# Nanobody variants against a VbhA domain

The target was an antitoxin VbhA domain-containing protein from Cyanophyceae.

Target sequence: MKVEHPNELPITEAEAKELEHLKKTIERAIEDGVITRAEFETIKGSIFRQGIISASQLNREISLYRQLVADKLGTGEIFAEPPQ

Starting nanobody, numbered sequentially along the chain: QVQLQESGGGLVQAGGSLRLSCTTSGFTSLIDMVSWFRQAPGEEREFVGAIRLSDDSTDYADSVKGRFTISRDNAKNTFYLQMNSLKTEDTAVYYCAASDFDTSLYGGPAVHLYWGQGTQVTVSS

Modelled complex:
């Protein structure tokens, strides 16, 4: 399995587990090409869970979100429900 | 292709005022925060202030409260930073940035997804 955060070393076992959880959460949310409001809230809750973690781990999680969500929203590969 | 472009920087005397603009395009429906940061030579980027797009609430760093004001003009897709009572320590490159996340609650510059190129502000004594 390739490294989920390719520009960060070393990652702890706990940090890797949380990053894989975020990846699965995002993959489920974008599966049909549209992120619902509830799915976005779930993604946000996964990144900003209680017990805020190291700056390095936050960077890894934000980088994963950018790769899987933000870049694809910007190109129109996926869409999101507007907040309302 | 979210884009942000700052303008309005320049040379101003201490005590003076300057208004910066951040012209935006291509915002996604998830973007909810626009923030201003600044960076002096040899220092890390420092939070200046932010506006939340969903309710127009604003927040400012203590060092600029009462002197700086963020506003926006939706018709022009532009955000403004009005800087009054400028001091020499306000000298920096000023950046606007955007995020899907509430950056006043979570982690500063690390959670900003999109950045402008910056505009130089120089405050002379």
């Amino acid at each position: 399995m390739k490294v989920e955060h390719p520009n960060e070393l070393p990652i702890t076992e706990a940090e890797a587990k949380e990053l894989e959880h975020l990846k699965k959460t995002i993959e489920r949310a974008i599966e049909d090409g549209v992120i619902t409001r509830a799915e976005f809230e779930t993604i946000k809750g996964s990144i900003f869970r209680q017990g805020i973690i190291s700056a390095s781990q936050l960077n890894r999680e934000i980088s994963l979100y950018r790769q899987l969500v933000a870049d694809k929203l910007g190109t129109g590969e996926i869409f999101a429900e507007p907040p309302q | 292709q979210v884009q942000l472009q700052e303008s309005g920087g320049g040379l101003v005397q201490a005590g003076g005022s300057l208004r910066l603009s951040c012209t935006t395009s291509g915002f996604t429906s998830l973007i909810d925060m626009v923030s201003w940061f600044r960076q002096a030579p040899g220092e890390e980027r420092e939070f200046v202030g932010a506006i939340r797009l969903s309710d127009d609430s604003t927040d400012y760093a203590d060092s600029v409260k009462g002197r700086f004001t963020i506003s926006r003009d939706n018709a022009k897709n532009t955000f403004y930073l009005q800087m009054n009572s400028l001091k020499t320590e306000d000298t920096a490159v000023y950046y606007c940035a955007a995020s899907d996340f509430d950056t006043s609650l979570y982690g500063g510059p690390a959670v900003h997804l999109y950045w402008g190129q910056g505009t130089q502000v120089t405050v002379s004594s």

All structures and binding changes described here were computed, not measured.

## The CDR3 core and CDR1

Trial 1 made the swap D100Y in CDR3, and computed binding went down sharply. The binder's Asp100 had rested against target Phe40 and Tyr65, hydrogen-bonding to the latter. The variant could not be placed reliably on the target; the bulky ring probably did not fit where the short carboxylate had.

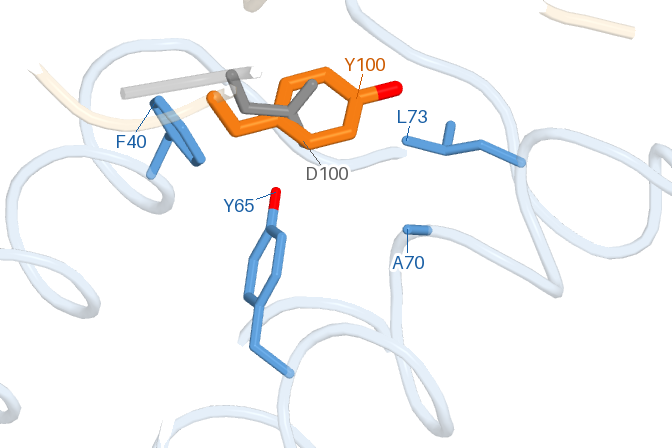
D100Y near target Phe40, Tyr65 and Leu73, with the old side chain gray, the new one orange and target residues blue. Only one of the repeated predictions is pictured each time, with dashes for its possible hydrogen bonds; the text goes by what most predictions agree on, which may be fewer bonds.

Trial 2, S29L in CDR1, ranked far worse than the parent, still the starting design. Ser29 had only grazed the target loop from Ala80 to Pro83, yet leucine left the binding mode uncertain. Even a lightly contacting position may lack room for a larger side chain.

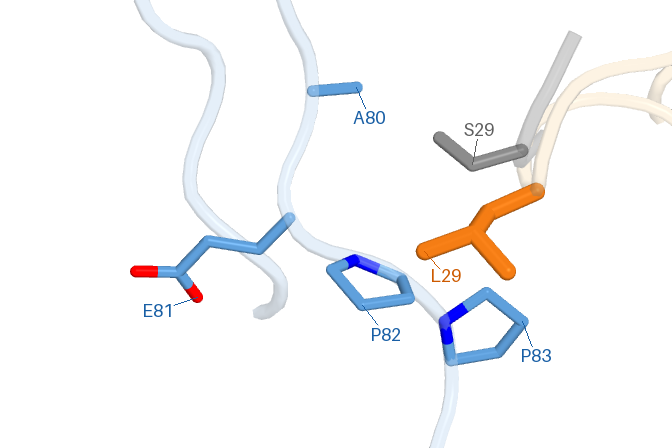
S29L laid onto the parent's pose, beside target Ala80, Glu81, Pro82 and Pro83.

With T28P, trial 3 was expected to be a much weaker binder. Thr28 in CDR1 had leaned on target Leu73, and no dependable pose emerged with proline. Its ring restricts the backbone and may have distorted the loop.

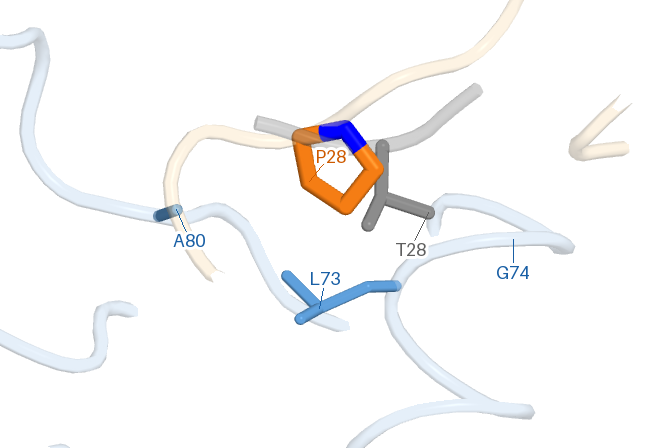
T28P with target Leu73, Gly74 and Ala80.

## CDR3 along the target helices

Trial 4 introduced L113Y, which ranked far worse. Leu113 had lain against target Tyr65 and made a backbone hydrogen bond to target Arg66. The variant's placement was unresolved, but a long, rigid ring plausibly suited this helix surface less well than leucine.

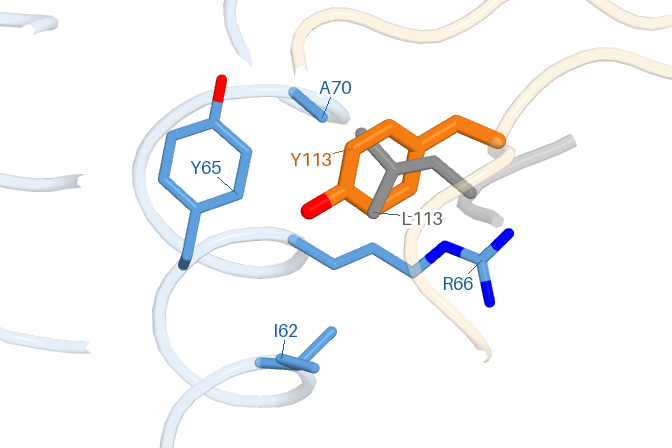
L113Y with target Ile62, Tyr65, Arg66 and Ala70.

In trial 5, F101I sent computed binding steeply down. Phe101 had nestled among target Phe40, Lys44, Ile47, Phe48, Ile62 and Tyr65, a largely nonpolar pocket. Isoleucine yielded no trustworthy pose, suggesting that hydrophobicity was insufficient without the ring's size and flat shape.

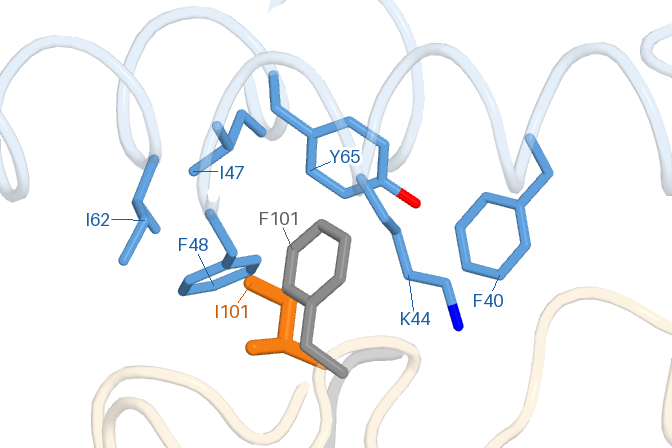
F101I among target Phe40, Ile47, Phe48, Ile62 and Tyr65.

Trial 6, V111I, ranked better and became the parent. Valine and isoleucine both contacted target Phe48, Leu58 and Ile62. Since the partners were unchanged, the gain presumably came from an extra carbon filling this greasy patch more snugly while preserving the branch at the beta carbon.

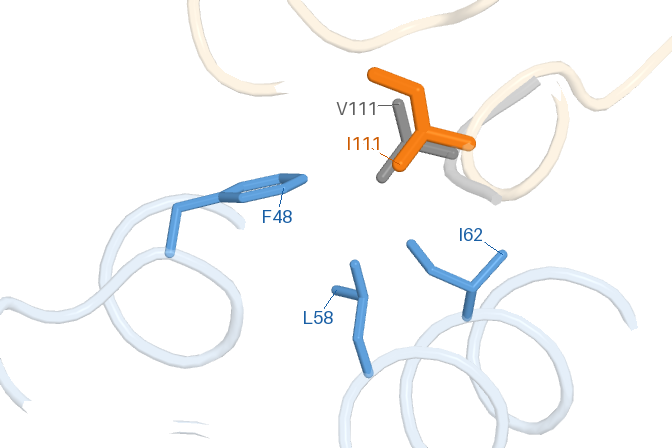
V111I with target Phe48, Leu58 and Ile62.

Trial 7 added L113P and ranked far worse than the new parent. Proline touched target Arg66 and Ala70 but gave up leucine's contact with Tyr65 and its backbone hydrogen bond to Arg66. These losses, perhaps along with a stiffer backbone, apparently outweighed a new backbone hydrogen bond between binder Ser29 and target Arg37.

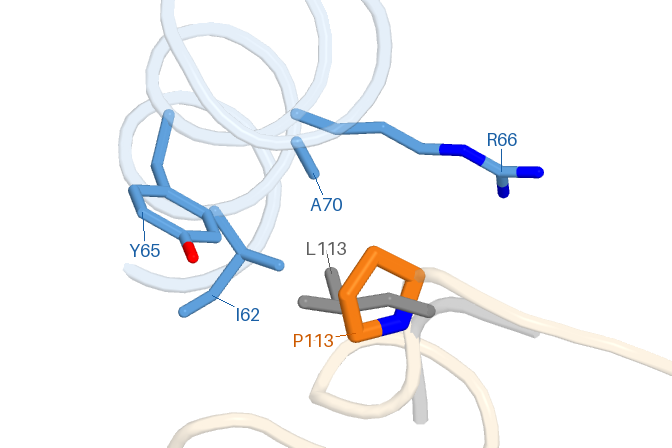
L113P with target Ile62, Tyr65, Arg66 and Ala70.

With G108N in trial 8, computed binding went up, and the swap was kept. Gly108 had no stable partner, whereas asparagine brushed target Leu58. Elsewhere, binder Thr103 came against target Phe48 as binder Tyr106 left it, and binder Tyr114 reached target Ala70. The benefit may therefore have come from reshaping the loop more than from asparagine's own contact.

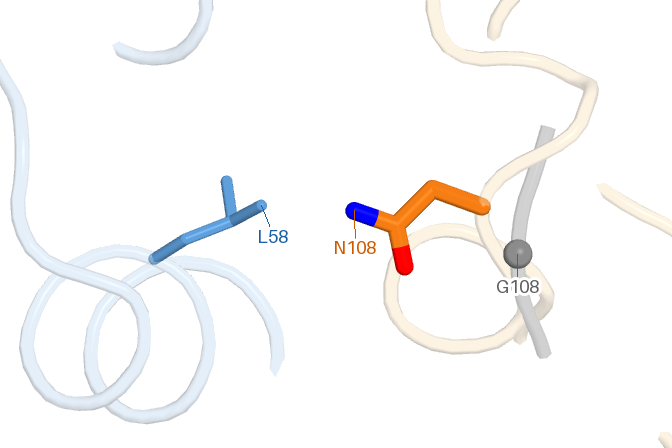
G108N beside target Leu58.

Trial 9, H112Y, was expected to be a stronger binder, and the swap joined V111I+G108N in the parent. His112 had only skimmed target Arg66, while Tyr112 formed a backbone hydrogen bond with it. The ring likely helped indirectly, by settling the main chain against the helix.

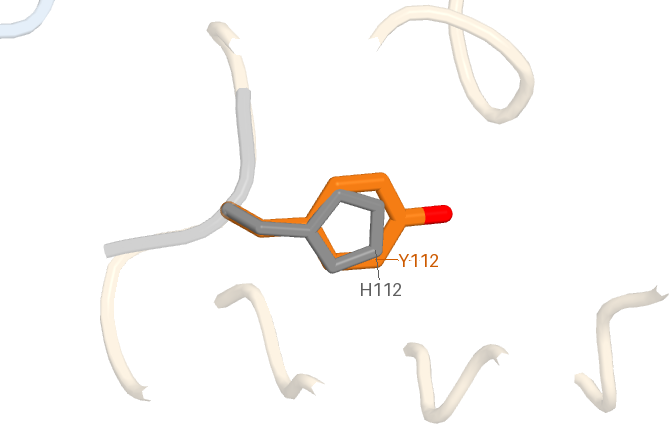
H112Y, with no target residue close enough to be drawn.

## The surface around target Phe40, Phe48 and Tyr65

In trial 10, F101R made computed binding fall a long way. Phenylalanine had occupied the target pocket lined by Phe40, Ile47 and Phe48, and arginine gave no convincing complex. Burying a positive charge there, next to target Lys44, was probably costly.

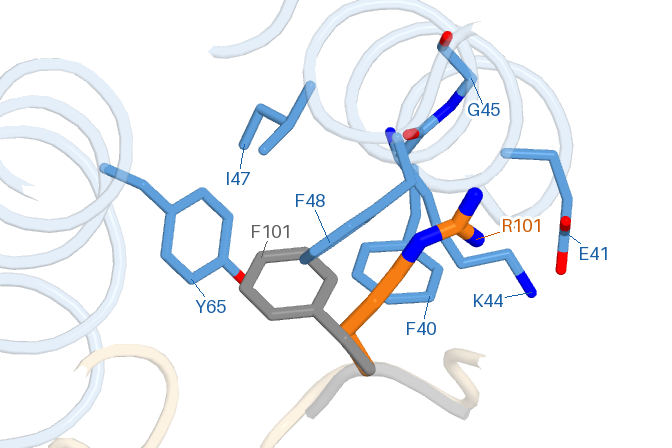
F101R laid onto the parent's pose, among target Phe40, Lys44, Ile47, Phe48 and Tyr65.

Trial 11, F101Y, ranked far worse than the parent. It added only a hydroxyl to the ring in that pocket, yet the pose became uncertain. The site may have offered neither space nor a well-placed partner for a polar tip. Together, the three replacements pointed to a pocket selective for both shape and polarity.

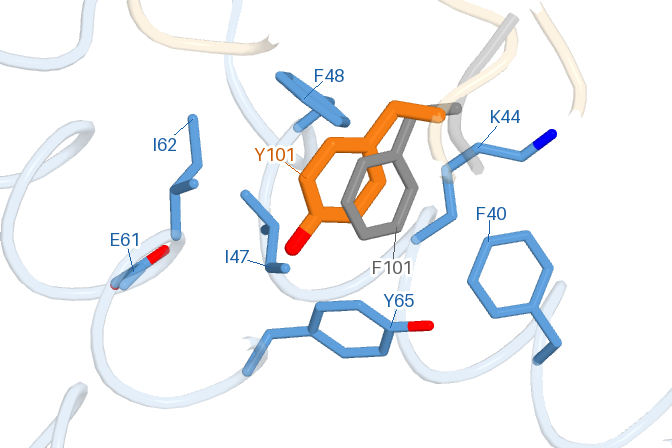
F101Y among target Phe40, Phe48, Glu61, Ile62 and Tyr65.

The I111N variant of trial 12 was expected to be a much weaker binder. In this parent, Ile111 rested on target Phe48 alone. Asparagine scarcely reached that ring, and binder Phe101 lost contact with target Ile62. A polar amide seemed ill suited to the patch and may have loosened the neighbouring pocket.

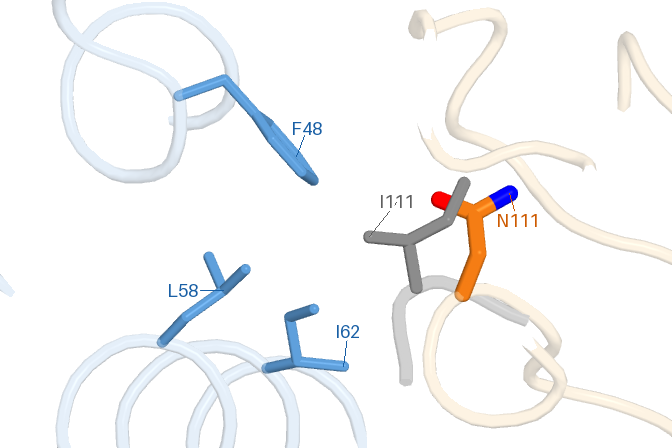
I111N with target Phe48, Leu58 and Ile62.

Trial 13 tested D100F, and computed binding dropped heavily. Aspartate had touched target Phe40 and hydrogen-bonded to target Tyr65. Phenylalanine could not make that bond and had no reliable placement, so aromatic neighbours apparently did not make this a site for another ring.

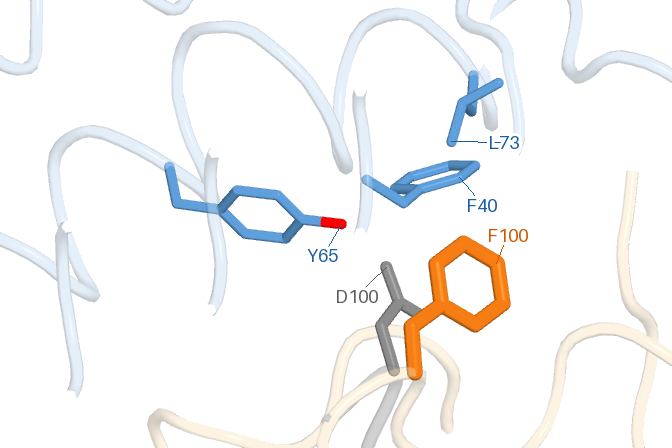
D100F with target Phe40, Tyr65 and Leu73.

Trial 14, D100R, also ranked far worse. No credible arrangement replaced aspartate's contacts with target Phe40 and Tyr65. Arginine is long, positive and a hydrogen-bond donor; taken with tyrosine and phenylalanine, it suggested that the position needed a compact acceptor.

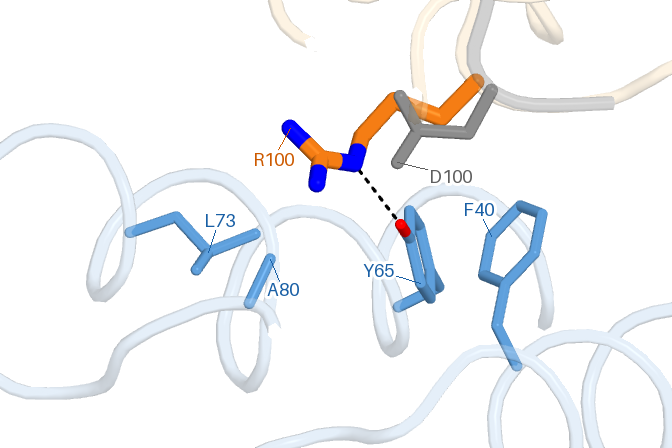
D100R with target Phe40, Tyr65, Leu73 and Ala80.

## The C-terminal side of CDR3

In trial 15, Y114M drove computed binding far down. Tyr114 now touched target Ala70 only lightly, and methionine held no lasting contact, but the nanobody shifted. Binder Phe27 met target Leu73, binder Phe37 met target Val3, and binder Asp32 formed a salt bridge with target Lys44. Meanwhile, binder Leu30 left target Ala80, and binder Asp100 lost both target Phe40 and its hydrogen bond to Tyr65. Tyr114 may thus have supported the loop shape that positioned those contacts.

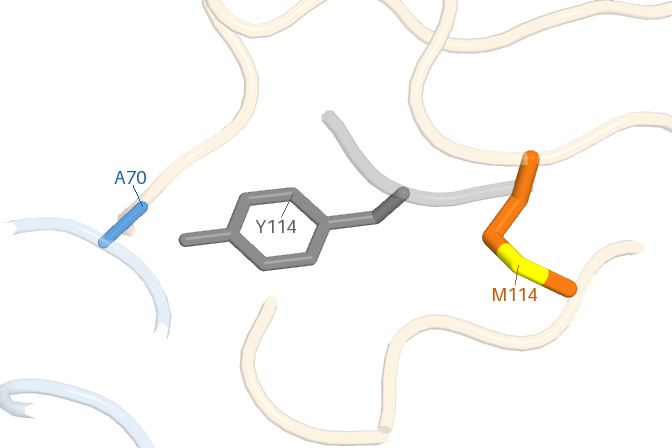
Y114M beside target Ala70.

Trial 16, I111F, was expected to bind much more weakly. Phenylalanine kept target Phe48 and also reached Leu58 and Ile62, but binder Leu105 lost its own contact with Phe48. The ring may have crowded the loop, so that reaching more of the target brought no net benefit.

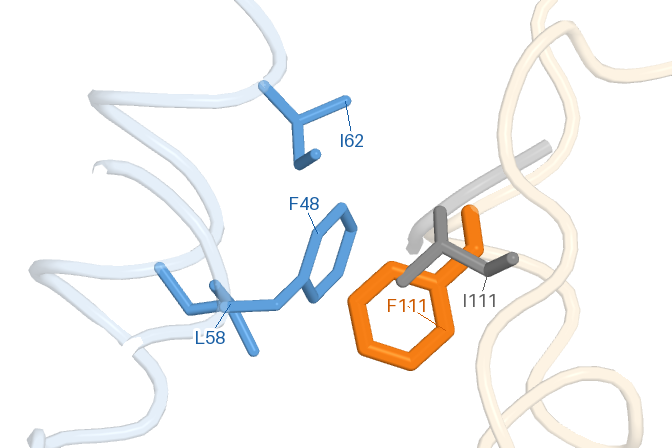
I111F with target Phe48, Leu58 and Ile62.

Trial 17 made the swap I111L and ranked far worse. Both isomers lay against target Phe48, so the contacts did not explain the result. A preference for beta branching would fit the whole series, since valine and isoleucine have it while asparagine, phenylalanine and leucine do not.

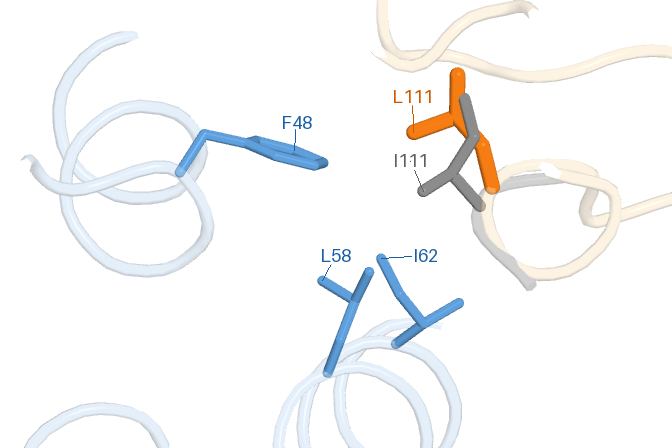
I111L with target Phe48, Leu58 and Ile62.

## The whole interface

The best design, V111I+G108N+H112Y, ranked far better than the start and had a confidently predicted interface.

Its sequence: QVQLQESGGGLVQAGGSLRLSCTTSGFTSLIDMVSWFRQAPGEEREFVGAIRLSDDSTDYADSVKGRFTISRDNAKNTFYLQMNSLKTEDTAVYYCAASDFDTSLYGNPAIYLYWGQGTQVTVSS

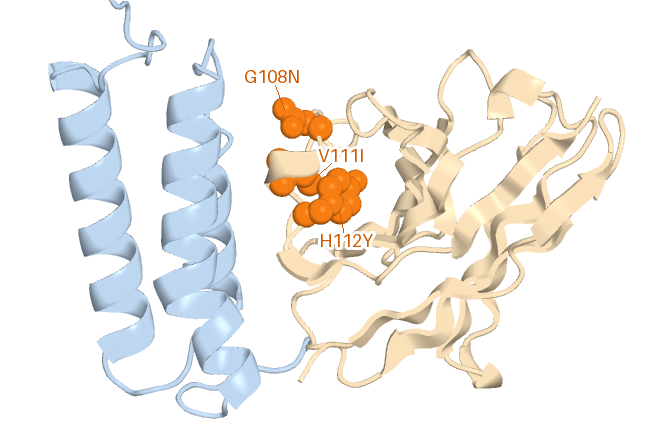
The final complex, with the target pale blue, the binder pale orange and the side chains of V111I+G108N+H112Y as orange spheres.

CDR3 carried most of this interface. Binder Phe101 filled the pocket, binder Asp102 formed a salt bridge with target Lys44, and binder Thr103, Leu105 and Ile111 gathered around target Phe48. From CDR1, Leu30 covered target Phe40, Leu73 and Ala80, while Ser29 hydrogen-bonded to the backbone of target Glu81.

The predictions favored a binder with phenylalanine at 101, a short acceptor at 100 for target Tyr65, and a beta-branched hydrophobic residue at 111, preferably isoleucine. They also favored asparagine over glycine at 108, tyrosine at 112 and leucine at 113 beside target Arg66, and tyrosine at 114 despite its slight contact. They argued against proline at 28 or 113, bulk at 29 or 100, aromatic rings at 111 or 113, and polar groups at 101 or 111.